User: The target is the carrier domain of easA, a nonribosomal peptide synthetase from Emericella nidulans.

Target sequence: ALSTETERRLARVWVAALNTSKEFGANAHFFRVGGDSVTAMRLVALARTAQPPILLSVSDVFKHPVLSDMANTIANSE

Starting 94-residue minibinder: SKEELRKELYENDLPPIFPILFREVLGVDIEIRDSSKNGDIRTLIAYLNGKPIITVKLEDLEITSIEVKGLEDEEEIKEKIREKYEKGKKFLLQ

Backbone model:
Amino acid sequence: ALSTETERRLARVWVAALNTSKEFGANAHFFRVGGDSVTAMRLVALARTAQPPILLSVSDVFKHPVLSDMANTIANSE
Amino acid sequence: SKEELRKELYENDLPPIFPILFREVLGVDIEIRDSSKNGDIRTLIAYLNGKPIITVKLEDLEITSIEVKGLEDEEEIKEKIREKYEKGKKFLLQ
């Protein structure tokens, strides 16, 4: 289950980046649920358009592909 | 600014793209080295079993060369690398 607002916001961006109707839990792994290099770059780009912007790098996605871990990276970088 | 975005992409986002991209194109795990830095040219080298098999040179955000060694379908591999990179780059620069 998604437990933080950052996780909920990030999950919506994942849905958009992967162009899917799937719902993602906290333990979802970006590359195991259909992500690849192109969609990772799309994810980063779409995150910048969020309100407020979600500041992710491609490195963040690579190092922390699990949703909850990726969300923690965002929170810690702010 | 667009110039700051391009510089940030060049310095910080591009190296991580290539490990994933090479793995996708090759279908096997590989070791990547970003063996050149500073100045205008960045060189990314994929290794398989300790041997360099792909070398990509990048200036700014443009691939200036792709060298493939010891693999069949060299031109197909190069084309796949370029296609994936350019598609992703388009998203990042929008």

How does the binder sit?

Expert: It lays two helices against a mostly helical face. From the first, L5 touches target R48, D13 through I20 cover target M41, V58, S59 and F62, and E24 hydrogen-bonds to target S37. From the second, K84, K87 and F91 meet target V38, while L92 reaches target M41, V44 and R48. All structures and binding changes here come from computer predictions, not measurements.

User: Call the best design so far the template. Does L5F/L92I improve binding? Binder L5 rests on target R48, while L92 touches target M41 and V44 and makes a backbone hydrogen bond to R48.

Expert: No, predicted binding falls. F5 finds no steady partner, and I92 keeps its nonpolar contacts but loses the hydrogen bond. Both links to R48 disappear, which probably explains the drop.

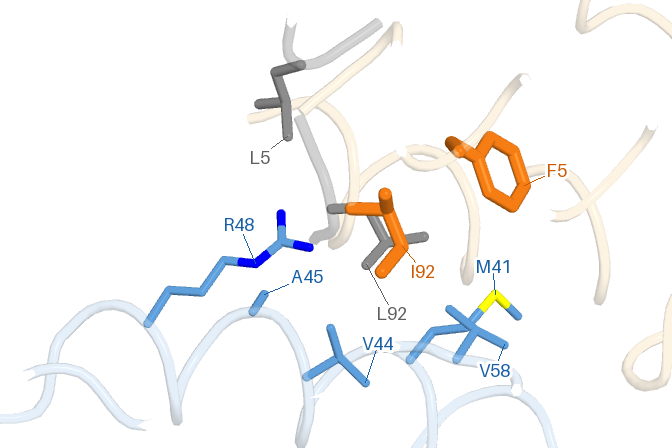
L5F/L92I near target M41, V44 and R48, with old side chains gray, new ones orange and target residues blue. Dashes in these pictures mark polar contacts in a single prediction; the description keeps to bonds found in a majority of the models.

User: Could L5R/K89Y cost some grip? L5 leans on target R48, and K89 grazes target M41.

Expert: Yes, the modelled grip loosens. Y89 still only grazes M41. R5 keeps touching R48 but brings positive charges together, so repulsion is a plausible cause.

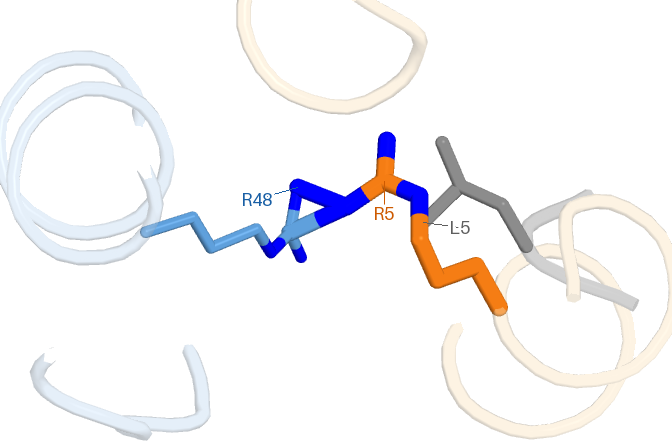
L5R beside target R48.

User: L21 brushes target S37. E24 sits against target D36 and hydrogen-bonds to the side chain and backbone of S37. Tell me whether L21I/E24D binds better or worse.

Expert: Better, in the prediction, so this mutant becomes the template. I21 still brushes S37, and D24 keeps the same hydrogen bonds and the same nearness to negative D36. These contacts don't explain the gain.

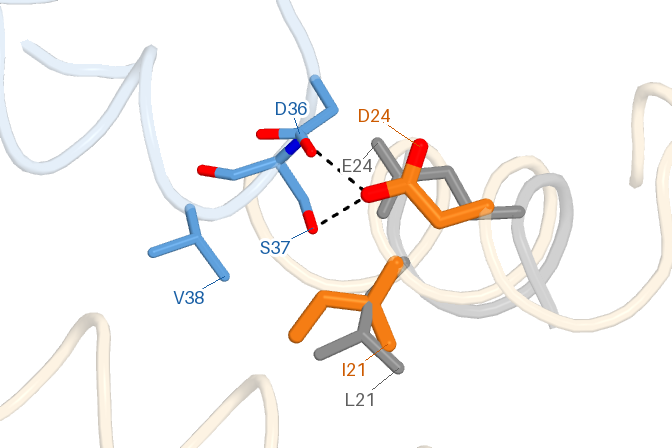
L21I/E24D near target D36, S37 and V38.

User: My colleague thinks F91M/Q94I binds more poorly. Is that so? F91 lies against target V38 and R42, and Q94, in a loop, skims target A45.

Expert: Yes, predicted binding is far weaker. M91 keeps both partners, I94 has no steady contact, and binder K84 leaves V38. Flexible methionine may cover this patch less well than a flat ring, though either mutation could be responsible.

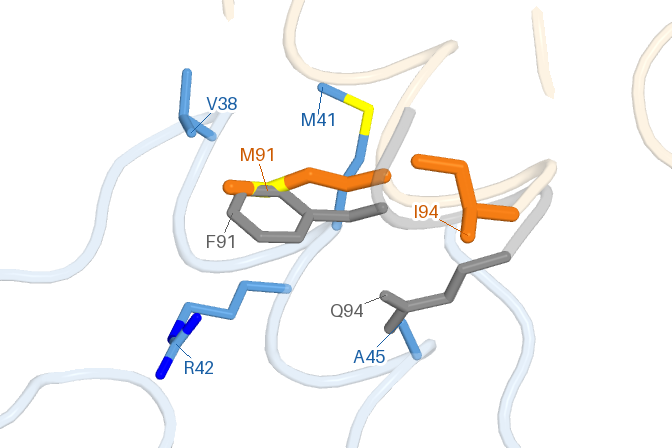
F91M/Q94I near target V38, R42 and A45.

User: K84 rests against target V38. Would K84Y hurt the grip?

Expert: Yes, it is expected to weaken binding. Y84 still touches V38. Binder D13 regains a hydrogen bond to the target V58 backbone, absent in the template, but D24 loses its close fit against target S37. Perhaps the ring crowds this corner, or the positive charge matters near target D36.

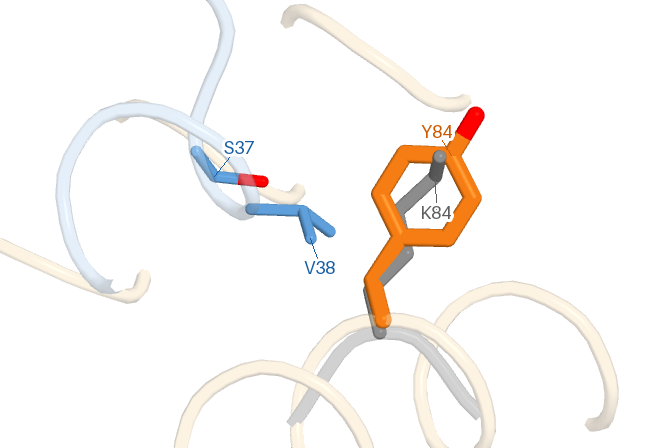
K84Y beside target S37 and V38.

User: K87 touches target V38. L92 contacts target M41, V44 and V58, and hydrogen-bonds to R48. Does K87N/L92P raise binding?

Expert: No, computed binding drops sharply, and the mutant cannot be placed reliably. Proline lacks a backbone NH and may disrupt the second helix, but the shortening at 87 could also contribute.

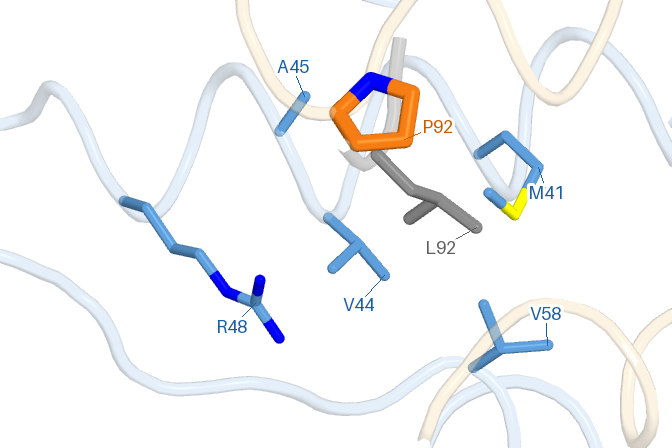
L92P near target M41, V44, R48 and V58.

User: I21 makes only light contact with target S37. Could going back with I21L loosen the grip?

Expert: Yes, the predicted grip loosens. L21 touches S37 just as lightly, but binder L92 loses its hydrogen bond to target R48. Isoleucine's branching may help position the helices. This suggests L21I contributes to the earlier gain.

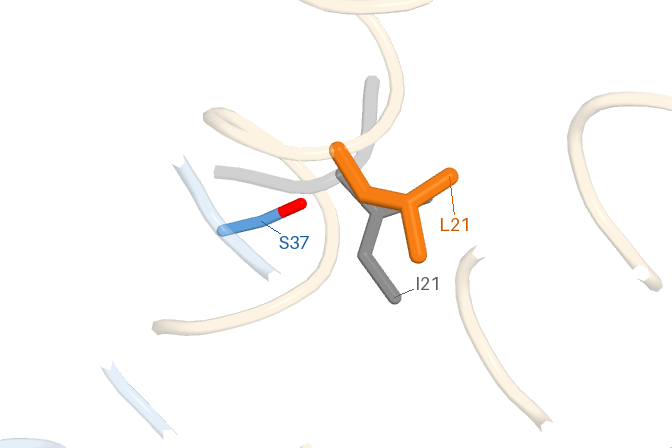
I21L beside target S37.

User: D13 touches target V58, and I20 sits among target F31, S37 and F62. Is D13E/I20L better or worse than the template?

Expert: Better by prediction, and both mutations carry forward. L20 keeps the same neighbours. E13 adds contact with target S57 and hydrogen-bonds to the backbones of V58 and S59. Glutamate's extra carbon probably brings its carboxylate within easier reach of those backbone NH groups, although the two mutations aren't separated.

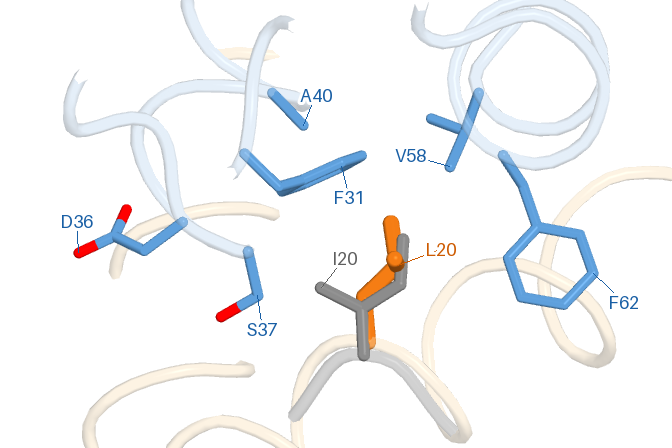
I20L near target F31, S37 and F62.

User: L5 meets target R48, and K84 meets target V38. Is my colleague right that L5M/K84E binds more poorly?

Expert: The prediction agrees: it is far worse, with no trustworthy placement to inspect. Reversing the charge at 84 near acidic target D36 may cause repulsion, but L5M could share the blame.

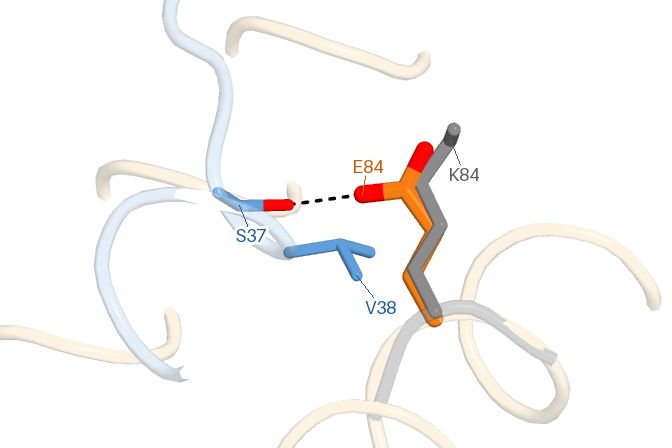
K84E near target S37 and V38.

User: Would E13L/L92F hurt? E13 touches target S57 and hydrogen-bonds to V58 and S59. L92 meets target M41, V44, V58 and R48.

Expert: Yes, modelled binding weakens greatly. L13 retains only S57, with no hydrogen bonds. F92 keeps M41 and V44 and reaches A45, but gives up V58 and the R48 bond. Binder P19 also leaves target F62. Losing polar anchors on both helices likely matters.

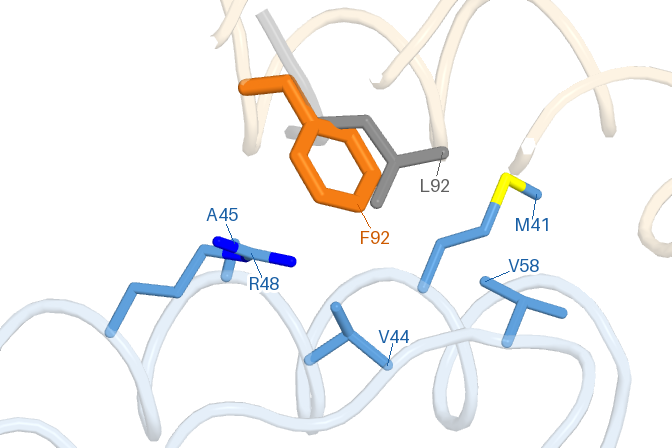
L92F among target M41, V44, A45, R48 and V58.

User: D24 hydrogen-bonds to target S37 beside D36, and K84 touches target V38. Does D24Q/K84W bind better?

Expert: No, predicted binding is much worse, and the binding arrangement is uncertain. Removing the like-charge pairing with D36 evidently isn't enough. The carboxylate may suit S37 better than an amide, or tryptophan may be too bulky at 84.

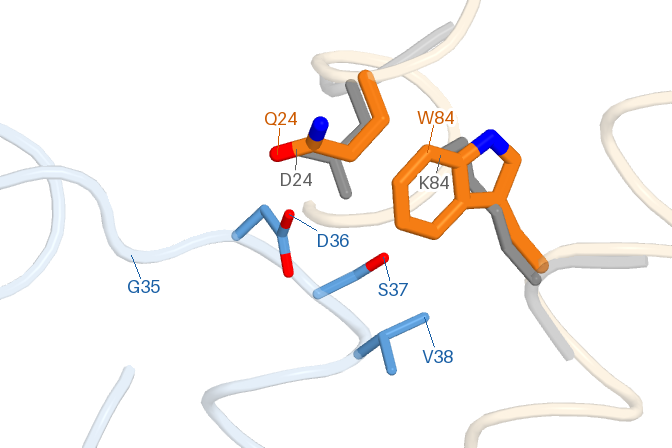
D24Q/K84W near target D36, S37 and V38.

User: F91 covers target V38 and R42. Could F91N cost grip?

Expert: Yes, the computed grip loosens greatly. N91 still touches R42 and hydrogen-bonds to the V38 backbone, but no longer nestles against that valine. A small polar group apparently cannot replace the ring's broad nonpolar surface.

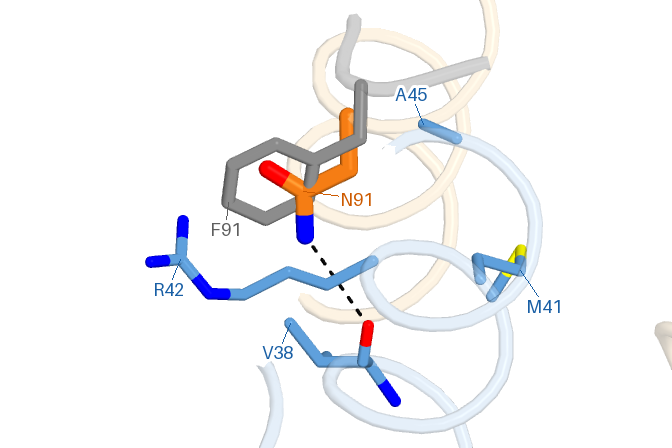
F91N near target V38, M41 and R42.

User: Tell me how D24E/F91L compares. D24 bonds to target S37 next to D36, and F91 spans target V38 and R42.

Expert: Worse, as modelled. E24 preserves the same contacts, while L91 keeps R42 but loses V38. That fits a need for broad coverage at 91, though the longer acid at 24 might also cost something.

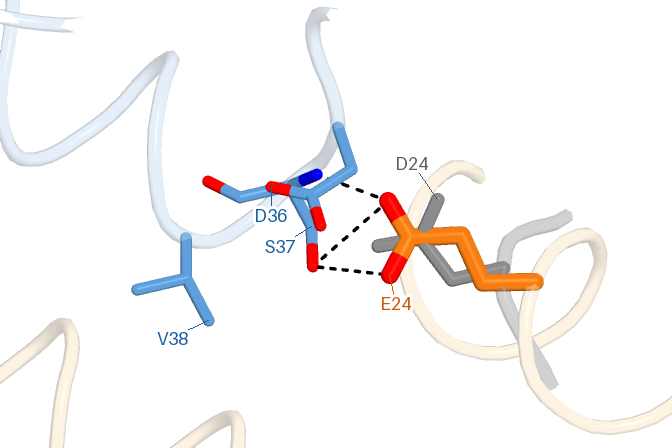
D24E beside target D36, S37 and V38.

User: E13 lies along target S57 and V58, bonding to the V58 and S59 backbones. My colleague expects E13L alone to bind more poorly. Does it?

Expert: Yes, the predicted loss is large. L13 has no steady contact, and binder L5, P19 and L92 lose target R48, F62 and V58 respectively. Leucine's side chain cannot accept hydrogen bonds, so E13 probably acts as an anchor that also steadies contacts elsewhere.

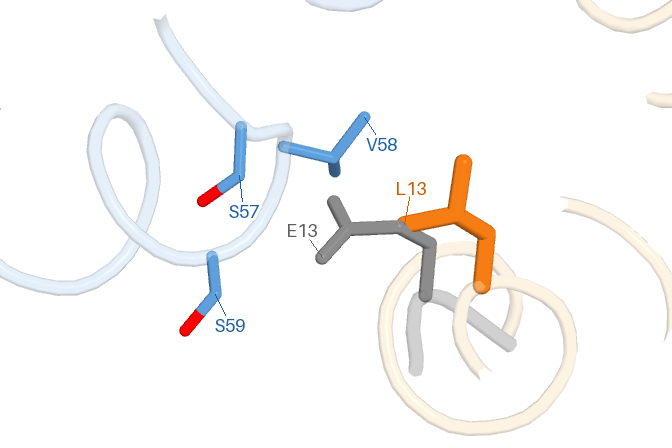
E13L near target S57, V58 and S59.

User: P19, in the first helix, touches target F62. Would P19Y hurt the grip?

Expert: No, it is predicted to improve it, making this the new template. Y19 keeps the F62 contact, although binder L20 loses F62 and L92 loses target V58. An aromatic ring may cover F62 better, and removing proline may relax the helix.

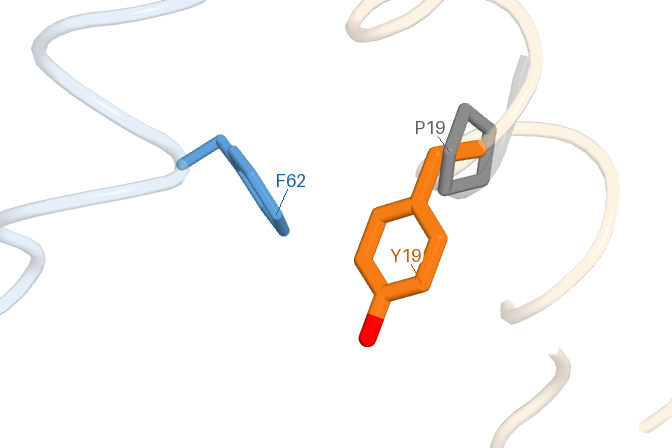
P19Y beside target F62.

User: E13 now touches target S57 and V58 and bonds to the V58 backbone. G88 grazes target M41. Does E13W/G88M help?

Expert: No, predicted binding falls steeply, with no dependable placement. Tryptophan removes the apparent anchor at 13, and methionine may not fit where glycine sits. Their separate effects are unknown.

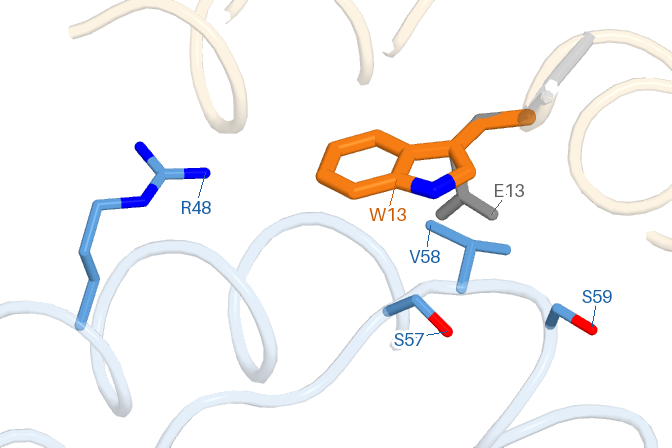
E13W, laid onto the earlier design's pose, near target S57, V58 and S59.

User: I17 contacts target M41 and V58, and K84 contacts target V38. Could I17V/K84R cost grip?

Expert: No, the predicted grip stays about the same, so the template is unchanged. V17 keeps both partners. R84 retains V38, forms a salt bridge with target D36 and hydrogen-bonds to S37, while binder L92 regains V58. The smaller valine may offset these additions, or the new bonds may be worth little.

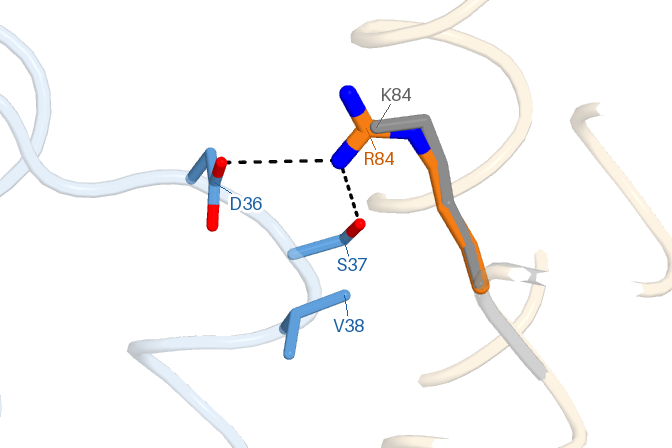
K84R beside target D36, S37 and V38.

User: Which design is best overall, and what does this target want?

Expert: The best carries D13E/P19Y/I20L/L21I/E24D. It is predicted to bind far better than the start, with a confidently modelled interface.

Final sequence: SKEELRKELYENELPPIFYLIFRDVLGVDIEIRDSSKNGDIRTLIAYLNGKPIITVKLEDLEITSIEVKGLEDEEEIKEKIREKYEKGKKFLLQ

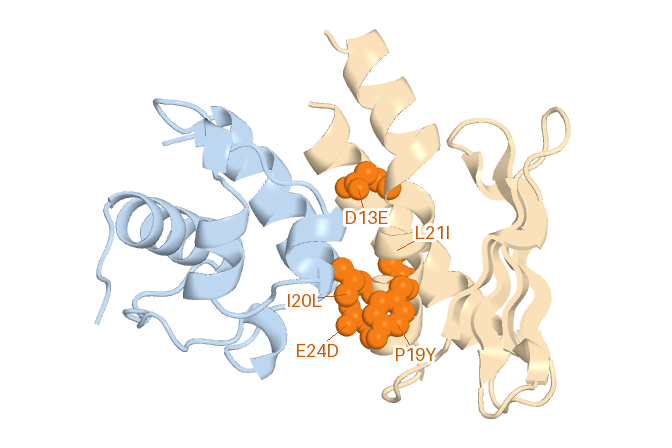
The final complex, with the target pale blue, the binder pale orange and side chains that differ from the start as orange spheres.

The predictions favor a nonpolar core between two acidic anchors: binder E13 reaching the target V58 backbone, and D24 bonding to target S37 despite nearby D36. Between them, binder I17, L20 and I21 cover target F31, S37, M41 and V58, while aromatic Y19 meets target F62. On the second helix, they favor phenylalanine at 91 over target V38 and R42, leucine at 92 against target M41 and V44, and a long, positive side chain at 84. Leucine at 5 appears to suit target R48.

They argue against hydrophobic replacements at 13, smaller or polar residues at 91, and rings at 84. With less certainty, because those mutations come in pairs, they also disfavor an acid at 84, positive charge at 5 and proline at 92.